Mutating a nanobody against a Chloroflexota ABM domain-containing protein

Target, an ABM domain-containing protein from Chloroflexota: MYGTIARLRVKPGSTAKLSEELAKYPRLKIAGFVTTMLFRMDADADECYLVVAFKDKETYVANARDPKQDERYRRVRALLLADPEWHDGEIVWSERAVILPASFKVSSMG

Starting nanobody, numbered sequentially along the chain: QVQLVESGGGLVQAGGSLRLSCAASGITSSIDWVGWYRQAPGKERELVAGIEAGDGSTYYADSVKGRFTISRDNAKNTVYLQMNSLKPEDTAVYYCAAILSSQLGHLYWGQGTQVTVSS

Co-folded model of the target and the binder:
């Protein structure tokens, strides 16, 4: 997998709107897109870190070259005080835990 | 700060030729890829031609294949788009855009140059 960890300086009061813009991404079915996460930092509520993961470097770069990605980026950029600090790299390990609903249980009778 | 500056646009008669240049400055790492895009009024921006810095592989949109040629001069950090057999349908603002080796997910744009092809 391949992606970025980006530091974002968000316009005051705009973190909720930033989350709304990012929430559109899974519905777009972008080739190779895996996940994104937005951290709002405890020390400064207007500082966020964005994590984006793609299946591989090829799909990450292909998306970057698409003008529709630039249109989406411009909407995100409008909510920021400055350009993101991008830190692109290979994701060499990743794991997702299985989260069971609290009401779920296995019968001991069976 | 990375800057891309397009030049060479203008007015030309149908069947004519133009050569666009894209000069890059403020580069903090090497260029990985350069593309030429265009946007006609009321249309979406589209990739017209692209070139890989590594092996020099090129891409052309079907609408320009055989008429346009992308090339680069590594010594000058400049990429060219040679446009031959121009048609009125090629009228658009042409943008160069680049991806840097250290930031593969992010496209840096020029400000654009107008190309107008009269019939």
């Amino acid at each position: 997998m391949y992606g970025t960890i980006a530091r974002l300086r968000v316009k005051p009061g705009s973190t909720a709107k930033l989350s709304e813009e990012l929430a559109k991404y899974p519905r777009l079915k972008i080739a190779g897109f895996v996940t994104t996460m937005l951290f709002r930092m405890d020390a400064d509520a207007d500082e966020c870190y964005l994590v984006v993961a793609f299946k591989d470097k090829e799909t990450y770069v292909a998306n970057a070259r698409d003008p529709k990605q630039d249109e989406r980026y411009r909407r995100v950029r409008a909510l920021l005080l400055a350009d993101p600090e991008w830190h692109d790299g290979e994701i060499v390990w990743s794991e997702r835990a299985v989260i069971l609903p609290a009401s779920f249980k296995v019968s001991s009778m069976g | 700060q990375v800057q891309l500056v397009e030049s060479g646009g203008g007015l030309v008669q149908a069947g004519g030729s133009l050569r666009l240049s894209c000069a890059a400055s403020g580069i903090t790492s090497s260029i990985d890829w350069v593309g030429w895009y265009r946007q006609a009024p009321g249309k979406e921006r589209e990739l017209v031609a692209g070139i890989e810095a590594g092996d020099g592989s090129t891409y052309y949109a079907d609408s320009v294949k055989g008429r346009f040629t992308i090339s680069r001069d590594n010594a000058k950090n400049t990429v060219y788009l040679q446009m031959n057999s121009l048609k009125p349908e090629d009228t658009a603002v042409y943008y160069c855009a680049a991806i840097l080796s250290s930031q593969l997910g992010h496209l840096y744009w020029g400000q654009g140059t107008q190309v107008t092809v009269s019939s």

Every structure and binding effect here was computed by a prediction model, not measured.

1. Mutating the nanobody's CDR3 residue Ile99 to Gln was predicted to be very helpful. Ile had only grazed the target's helical Ala64 and Arg65, whereas the Gln amide hydrogen-bonded to Arg65 and the Val61 backbone, probably satisfying polar groups that a hydrocarbon could not. A backbone hydrogen bond to the target's Asp88 also passed from Gly105 to Gln103. This mutant became the baseline.

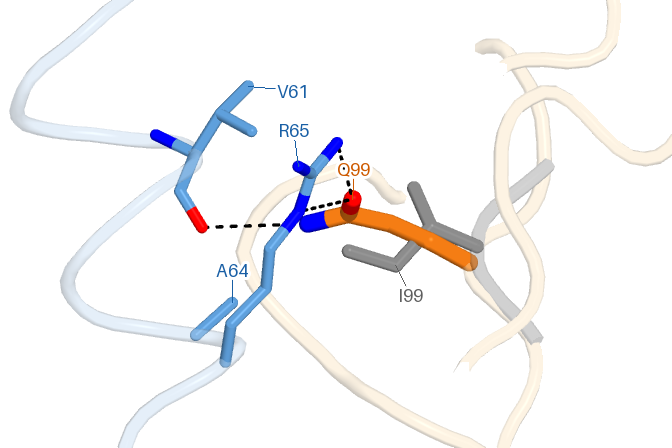
Ile99 to Gln near Val61, Ala64 and Arg65, with the old side chain gray, the new one orange and target residues blue. Dashes in these pictures mark polar contacts in a single prediction; the text goes by what most predictions agree on, which may be fewer bonds.

2. Trp33 to Ser, in CDR1, was far inferior by the score. Ser hydrogen-bonded to the target's Arg65, but the indole's packing against that residue was gone, as was Gln99's bond to Val61. A broad aromatic face probably suited arginine better than a small hydroxyl did.

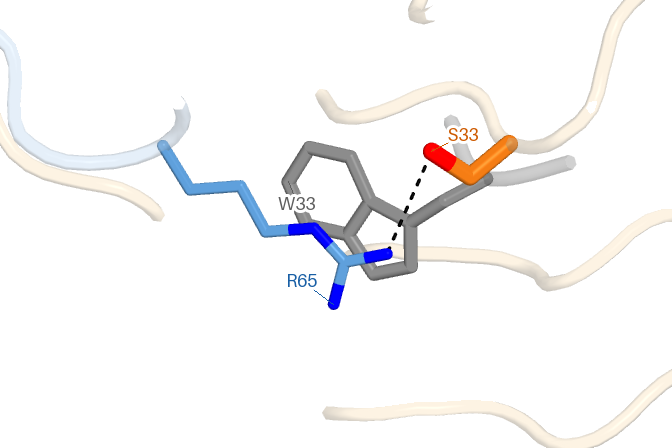
Trp33 to Ser beside the target's Arg65.

3. Leu104 to Asp, in CDR3, was expected to reduce affinity sharply. Leu had packed against the target's helical Tyr60 and Val61 while its backbone bonded to Asp88. Asp merely brushed Asp88, and Gln103 lost its bond there too. Lost hydrophobic contact and repulsion between carboxylates were plausible causes.

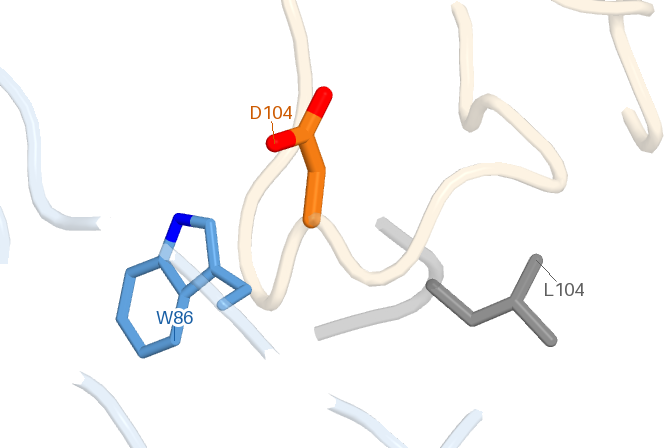
Leu104 to Asp near the target's Trp86, with the old binder laid onto the new pose.

4. Gly105 to Lys, in CDR3, underperformed badly in silico. Gly had made little contact, while Lys hydrogen-bonded to the target's Tyr60, packed on Tyr60 and Trp86, and formed a salt bridge with Asp88. However, Gln103 lost its backbone bond to Asp88, suggesting that the long side chain disturbed the loop's fit.

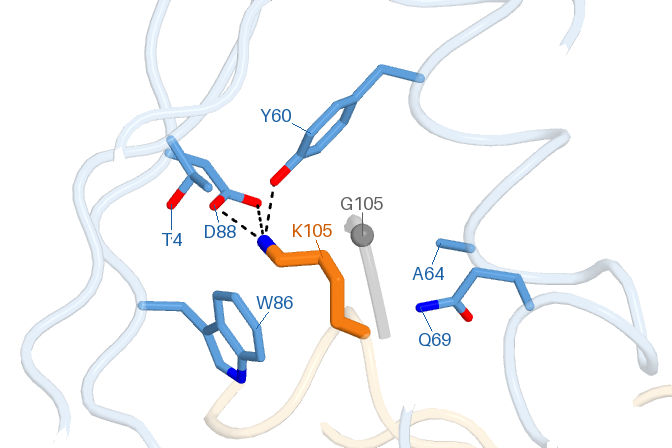
Gly105 to Lys among the target's Tyr60, Trp86 and Asp88.

5. Gln99 to Leu was predicted to be very harmful. Leu is similar in size but cannot hydrogen-bond through its side chain, and it traded Gln's bonds to the target's Val61 and Arg65 for glancing contact. Like the original Ile, it pointed to a need for polarity here.

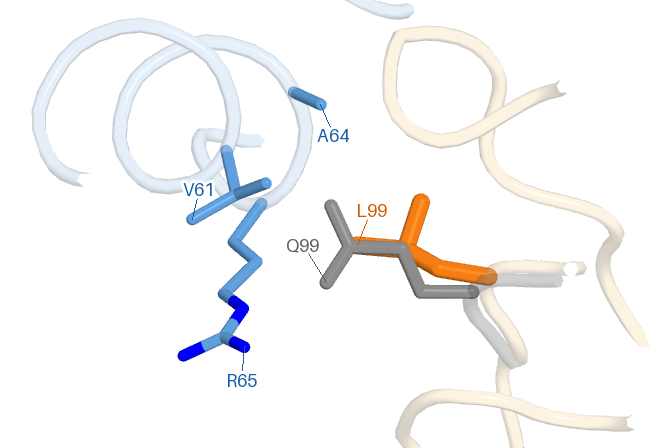
Gln99 to Leu near the target's Val61, Ala64 and Arg65.

6. With Leu104 to Gly, the mutant was inferior by the score. Gly made backbone bonds to the target's Tyr60 and Asp88, Gln99 gained packing on Val61, and Gln103 gained a backbone bond to Trp86. These apparently did not make up for leucine's packing on Tyr60 and Val61.

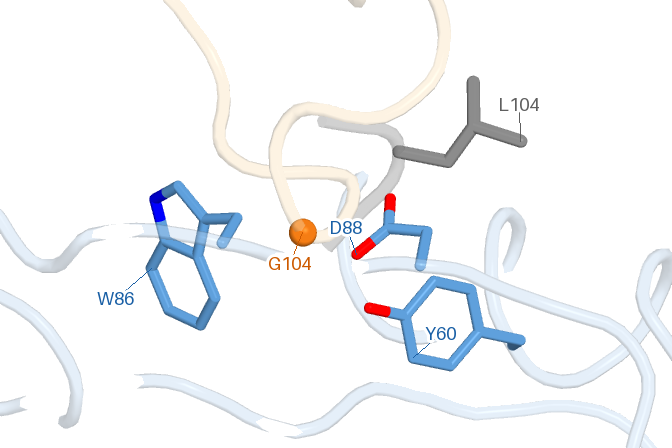
Leu104 to Gly near the target's Tyr60, Trp86 and Asp88, with the old binder laid onto the new pose.

7. His106 to Asp, in CDR3, was expected to reduce affinity greatly. Asp kept histidine's packing on the target's Tyr73 and Trp86 and added a hydrogen bond to Trp86, though neighboring Leu107 came off Ala64. The contacts hardly explained so large a drop; a negative charge near the target's Asp83 may have contributed.

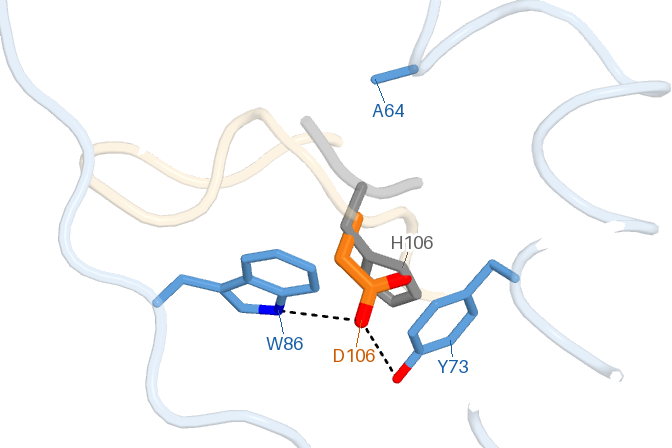
His106 to Asp near the target's Ala64, Tyr73 and Trp86.

8. Combining Trp33 to Glu, Gln103 to Glu and Leu107 to Gln gave a mutant that underperformed severely in silico. The old residues had packed on the target's Arg65, Trp86 and Ala64, respectively. The model could not place the mutant reliably, and no single mutation could be blamed.

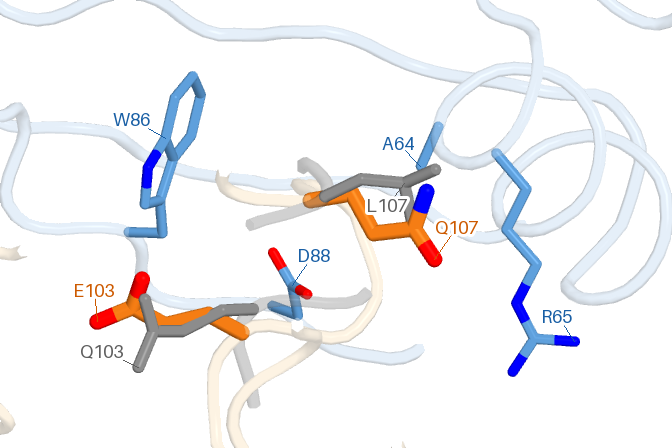
Gln103 to Glu and Leu107 to Gln near the target's Ala64, Arg65, Trp86 and Asp88.

9. His106 to Arg was predicted to be harmful. Arg formed a salt bridge with Asp83 in a target loop and stayed against Trp86, but gave up Tyr73. The charge pair was apparently worth less than fitting against both aromatic rings.

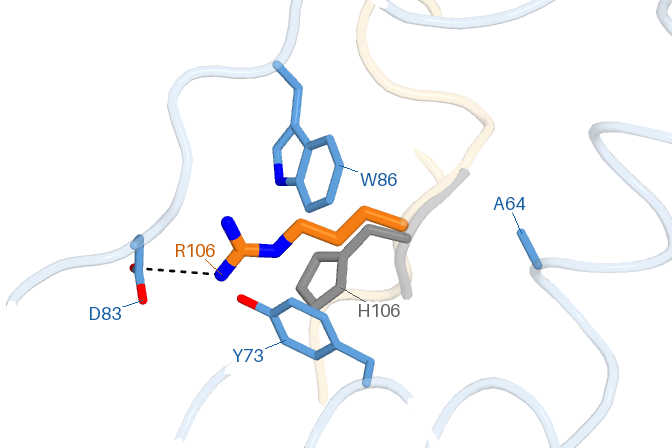
His106 to Arg near the target's Tyr73, Asp83 and Trp86.

10. Gln99 to Phe proved far inferior by the score, and its binding geometry was uncertain. A bulky nonpolar ring could not reproduce the amide's bonds to the target's Val61 and Arg65, consistent with the Ile and Leu results.

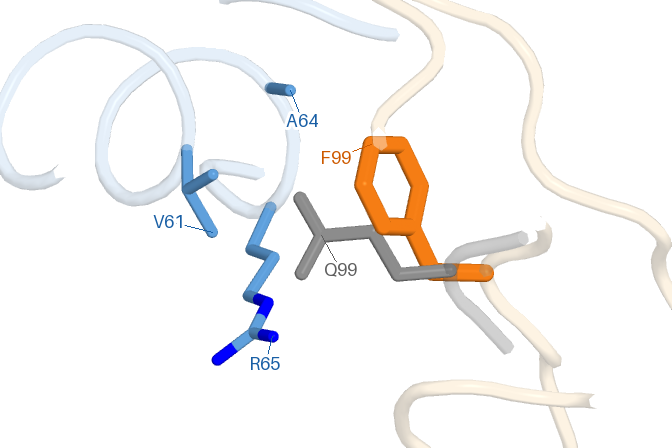
Gln99 to Phe near the target's Val61, Ala64 and Arg65.

11. Together, Glu52 to Asp, Leu104 to Val and Gly105 to Leu were expected to reduce affinity substantially. No dependable pose emerged. Shortening Glu52 in CDR2 may have strained its salt bridge with the target's Arg65, and the other mutations redistributed bulk near Tyr60, but their effects could not be separated.

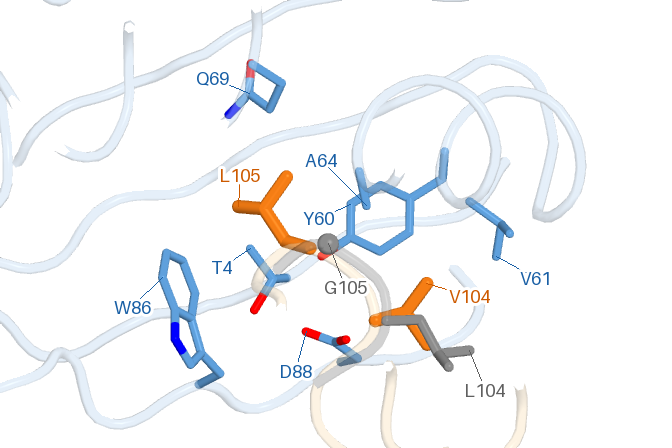
Leu104 to Val and Gly105 to Leu near the target's Tyr60, Val61, Trp86 and Asp88.

12. Leu104 to Phe, Gly105 to Ala and Leu107 to Tyr were jointly predicted to be very harmful. All added bulk to CDR3 where it had faced the target's Tyr60, Val61 and Ala64. Crowding was possible, but the pose was too uncertain to tell.

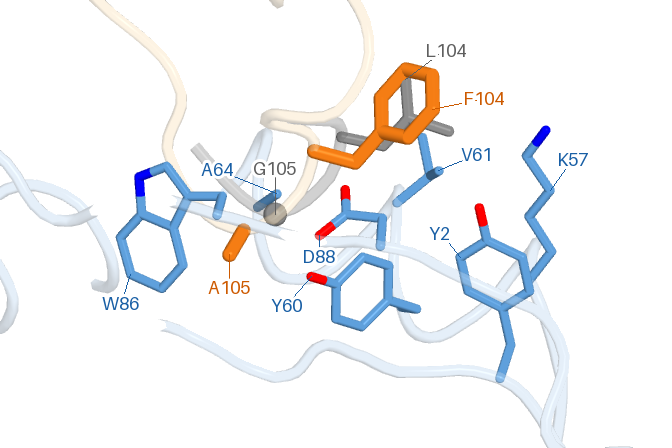
Leu104 to Phe and Gly105 to Ala near the target's Tyr60, Val61, Ala64 and Trp86.

13. Gln103 to Phe, in CDR3, underperformed in silico. Gln had packed on Trp86 and made a backbone bond to Asp88, both in a target strand. Phe packed on both but lost the bond, and His106 left Trp86, so the ring may have unsettled its neighbors.

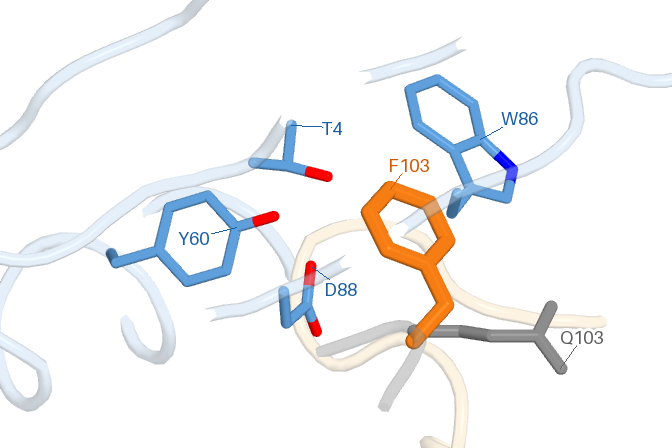
Gln103 to Phe near the target's Tyr60, Trp86 and Asp88.

14. Leu104 to Phe on its own was inferior by the score. The ring retained leucine's contacts and extended the packing to the target's Tyr2 and Lys57. Yet Gln99 lost its bond to Val61 and Gln103 its bond to Asp88, which probably outweighed the extra surface.

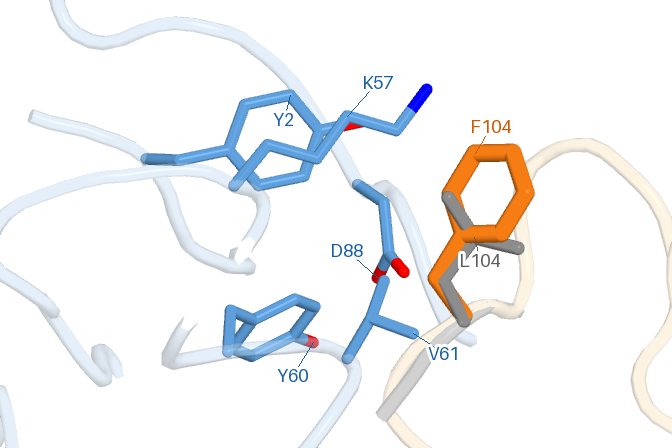
Leu104 to Phe among the target's Tyr2, Lys57, Tyr60 and Val61.

15. A mutant carrying Ser102 to Asn, Leu104 to Ser and Leu107 to Phe was expected to reduce affinity markedly. It removed the leucine lying on the target's Tyr60 and Val61 and enlarged the residue on Ala64. Without a trustworthy pose, the cause remained open.

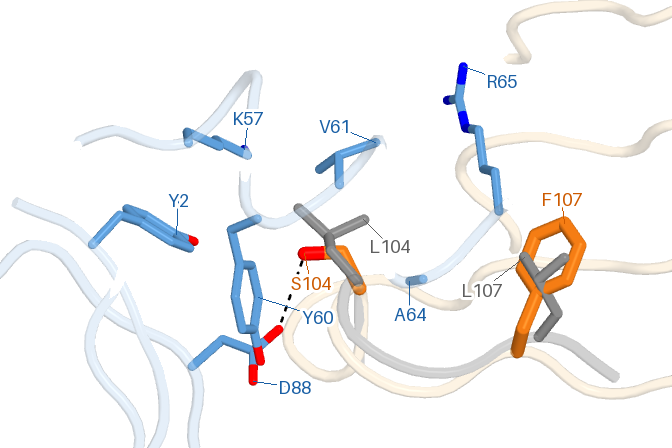
Leu104 to Ser and Leu107 to Phe near the target's Tyr60, Val61 and Ala64.

16. Ser102 to Arg, in CDR3, outperformed the baseline in silico. Ser had only skimmed the target's Trp86 and Asp88, whereas Arg made a main-chain to main-chain hydrogen bond with Asp88. No salt bridge appeared, so the benefit may have come from how the loop sat. Arg102 joined Gln99 in the baseline.

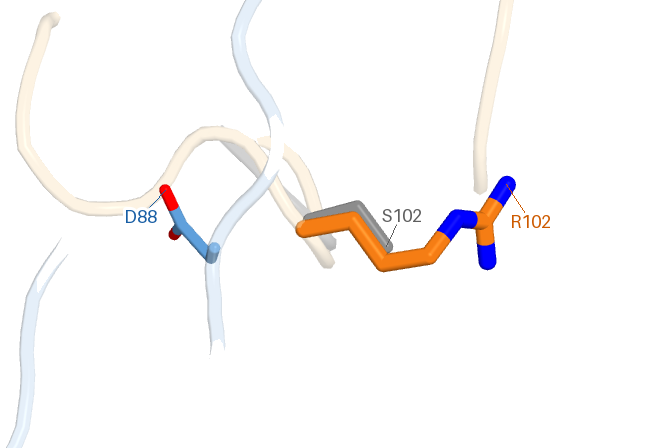
Ser102 to Arg beside the target's Asp88.

17. Leu104 to Tyr, Gly105 to Ala and His106 to Gln were together expected to enhance affinity. Tyr kept leucine's contacts and reached the target's Tyr2 and Lys57, as Phe had, but also hydrogen-bonded to Lys57. Ala packed on Trp86, replacing a backbone bond Gly had made to Tyr60 in the Arg102 baseline. Where His had only packed on Tyr73 and Trp86, Gln packed against and hydrogen-bonded to Tyr73, Asp83 and Trp86, as suits an amide that both donates and accepts. Arg102 lost its bond to Asp88. All three mutations entered the baseline, with none individually creditable.

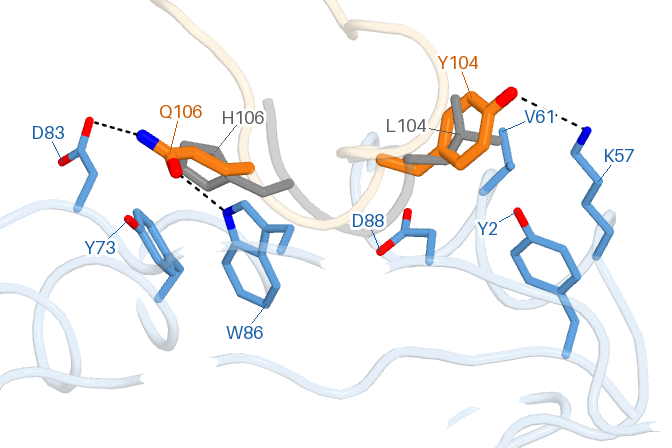
Leu104 to Tyr and His106 to Gln near the target's Tyr2, Lys57, Tyr73, Asp83 and Trp86.

18. Trp33 to Gly, Gln106 to Leu and Leu107 to Asp, made together, were predicted to be strongly harmful. They removed the ring on the target's Arg65 and the amide beside Tyr73, Asp83 and Trp86, and charged the residue that had faced Ala64. Any of these could have mattered, and the model found no convincing placement.

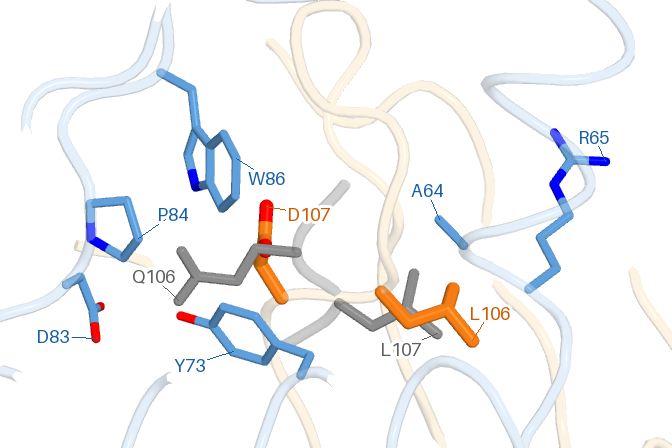
Gln106 to Leu and Leu107 to Asp near the target's Ala64, Tyr73, Asp83 and Trp86, with the mutant laid onto the earlier design's pose.

19. The combination of Glu52 to Arg, Gln106 to Glu and Leu107 to Phe was far inferior by the score. Like charges might have repelled, with Arg52 facing the target's Arg65 and Glu106 facing Asp83, while Phe added bulk by Ala64. The unreliable pose left this as conjecture.

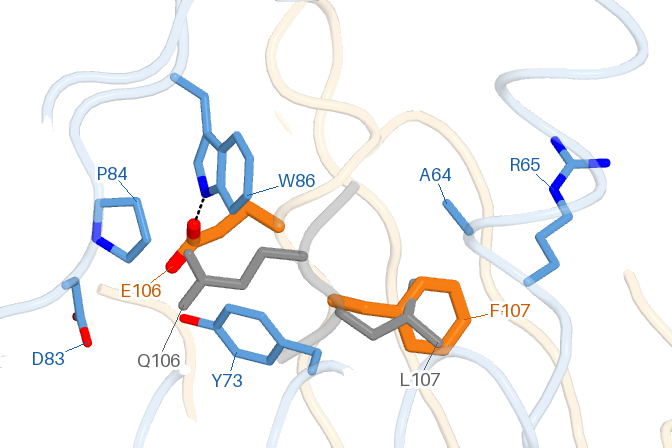
Gln106 to Glu and Leu107 to Phe near the target's Ala64, Tyr73, Asp83 and Trp86.

The best design was mutant 17, carrying Ile99 to Gln, Ser102 to Arg, Leu104 to Tyr, Gly105 to Ala and His106 to Gln. It was far superior to the start by the score, with a confidently predicted interface.

Final nanobody: QVQLVESGGGLVQAGGSLRLSCAASGITSSIDWVGWYRQAPGKERELVAGIEAGDGSTYYADSVKGRFTISRDNAKNTVYLQMNSLKPEDTAVYYCAAQLSRQYAQLYWGQGTQVTVSS

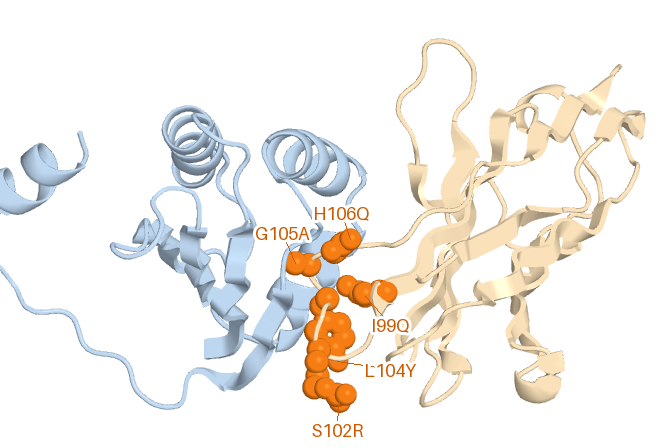
The final complex, with the target pale blue, the binder pale orange and side chains that differ from the start as orange spheres.

Around the target's Arg65, the predictions favored the nanobody's aromatic Trp33, acidic Glu52 and polar Gln99, whose amide also reached the Val61 backbone. Framework Tyr37 met the Arg65 backbone and Pro67, and Trp109 met Asp70, though neither was varied.

In the rest of CDR3, the predictions favored Arg at 102 and preserving the backbone bonds from 103 and 104 to the target's Asp88. Position 104 suited a hydrophobic body over Tyr60 and Val61, 105 a small residue, and 106 a neutral polar side chain between Tyr73 and Trp86. Tyr, Ala and Gln filled those roles best, but only as a tested set. Leu107 stayed on Ala64, and its replacements were never tested alone.

The predictions argued against nonpolar residues at 99, shrinking Trp33, acids at 104 or 106, and a long side chain at 105. New salt bridges or wider packing generally did not pay when existing contacts were lost along the way.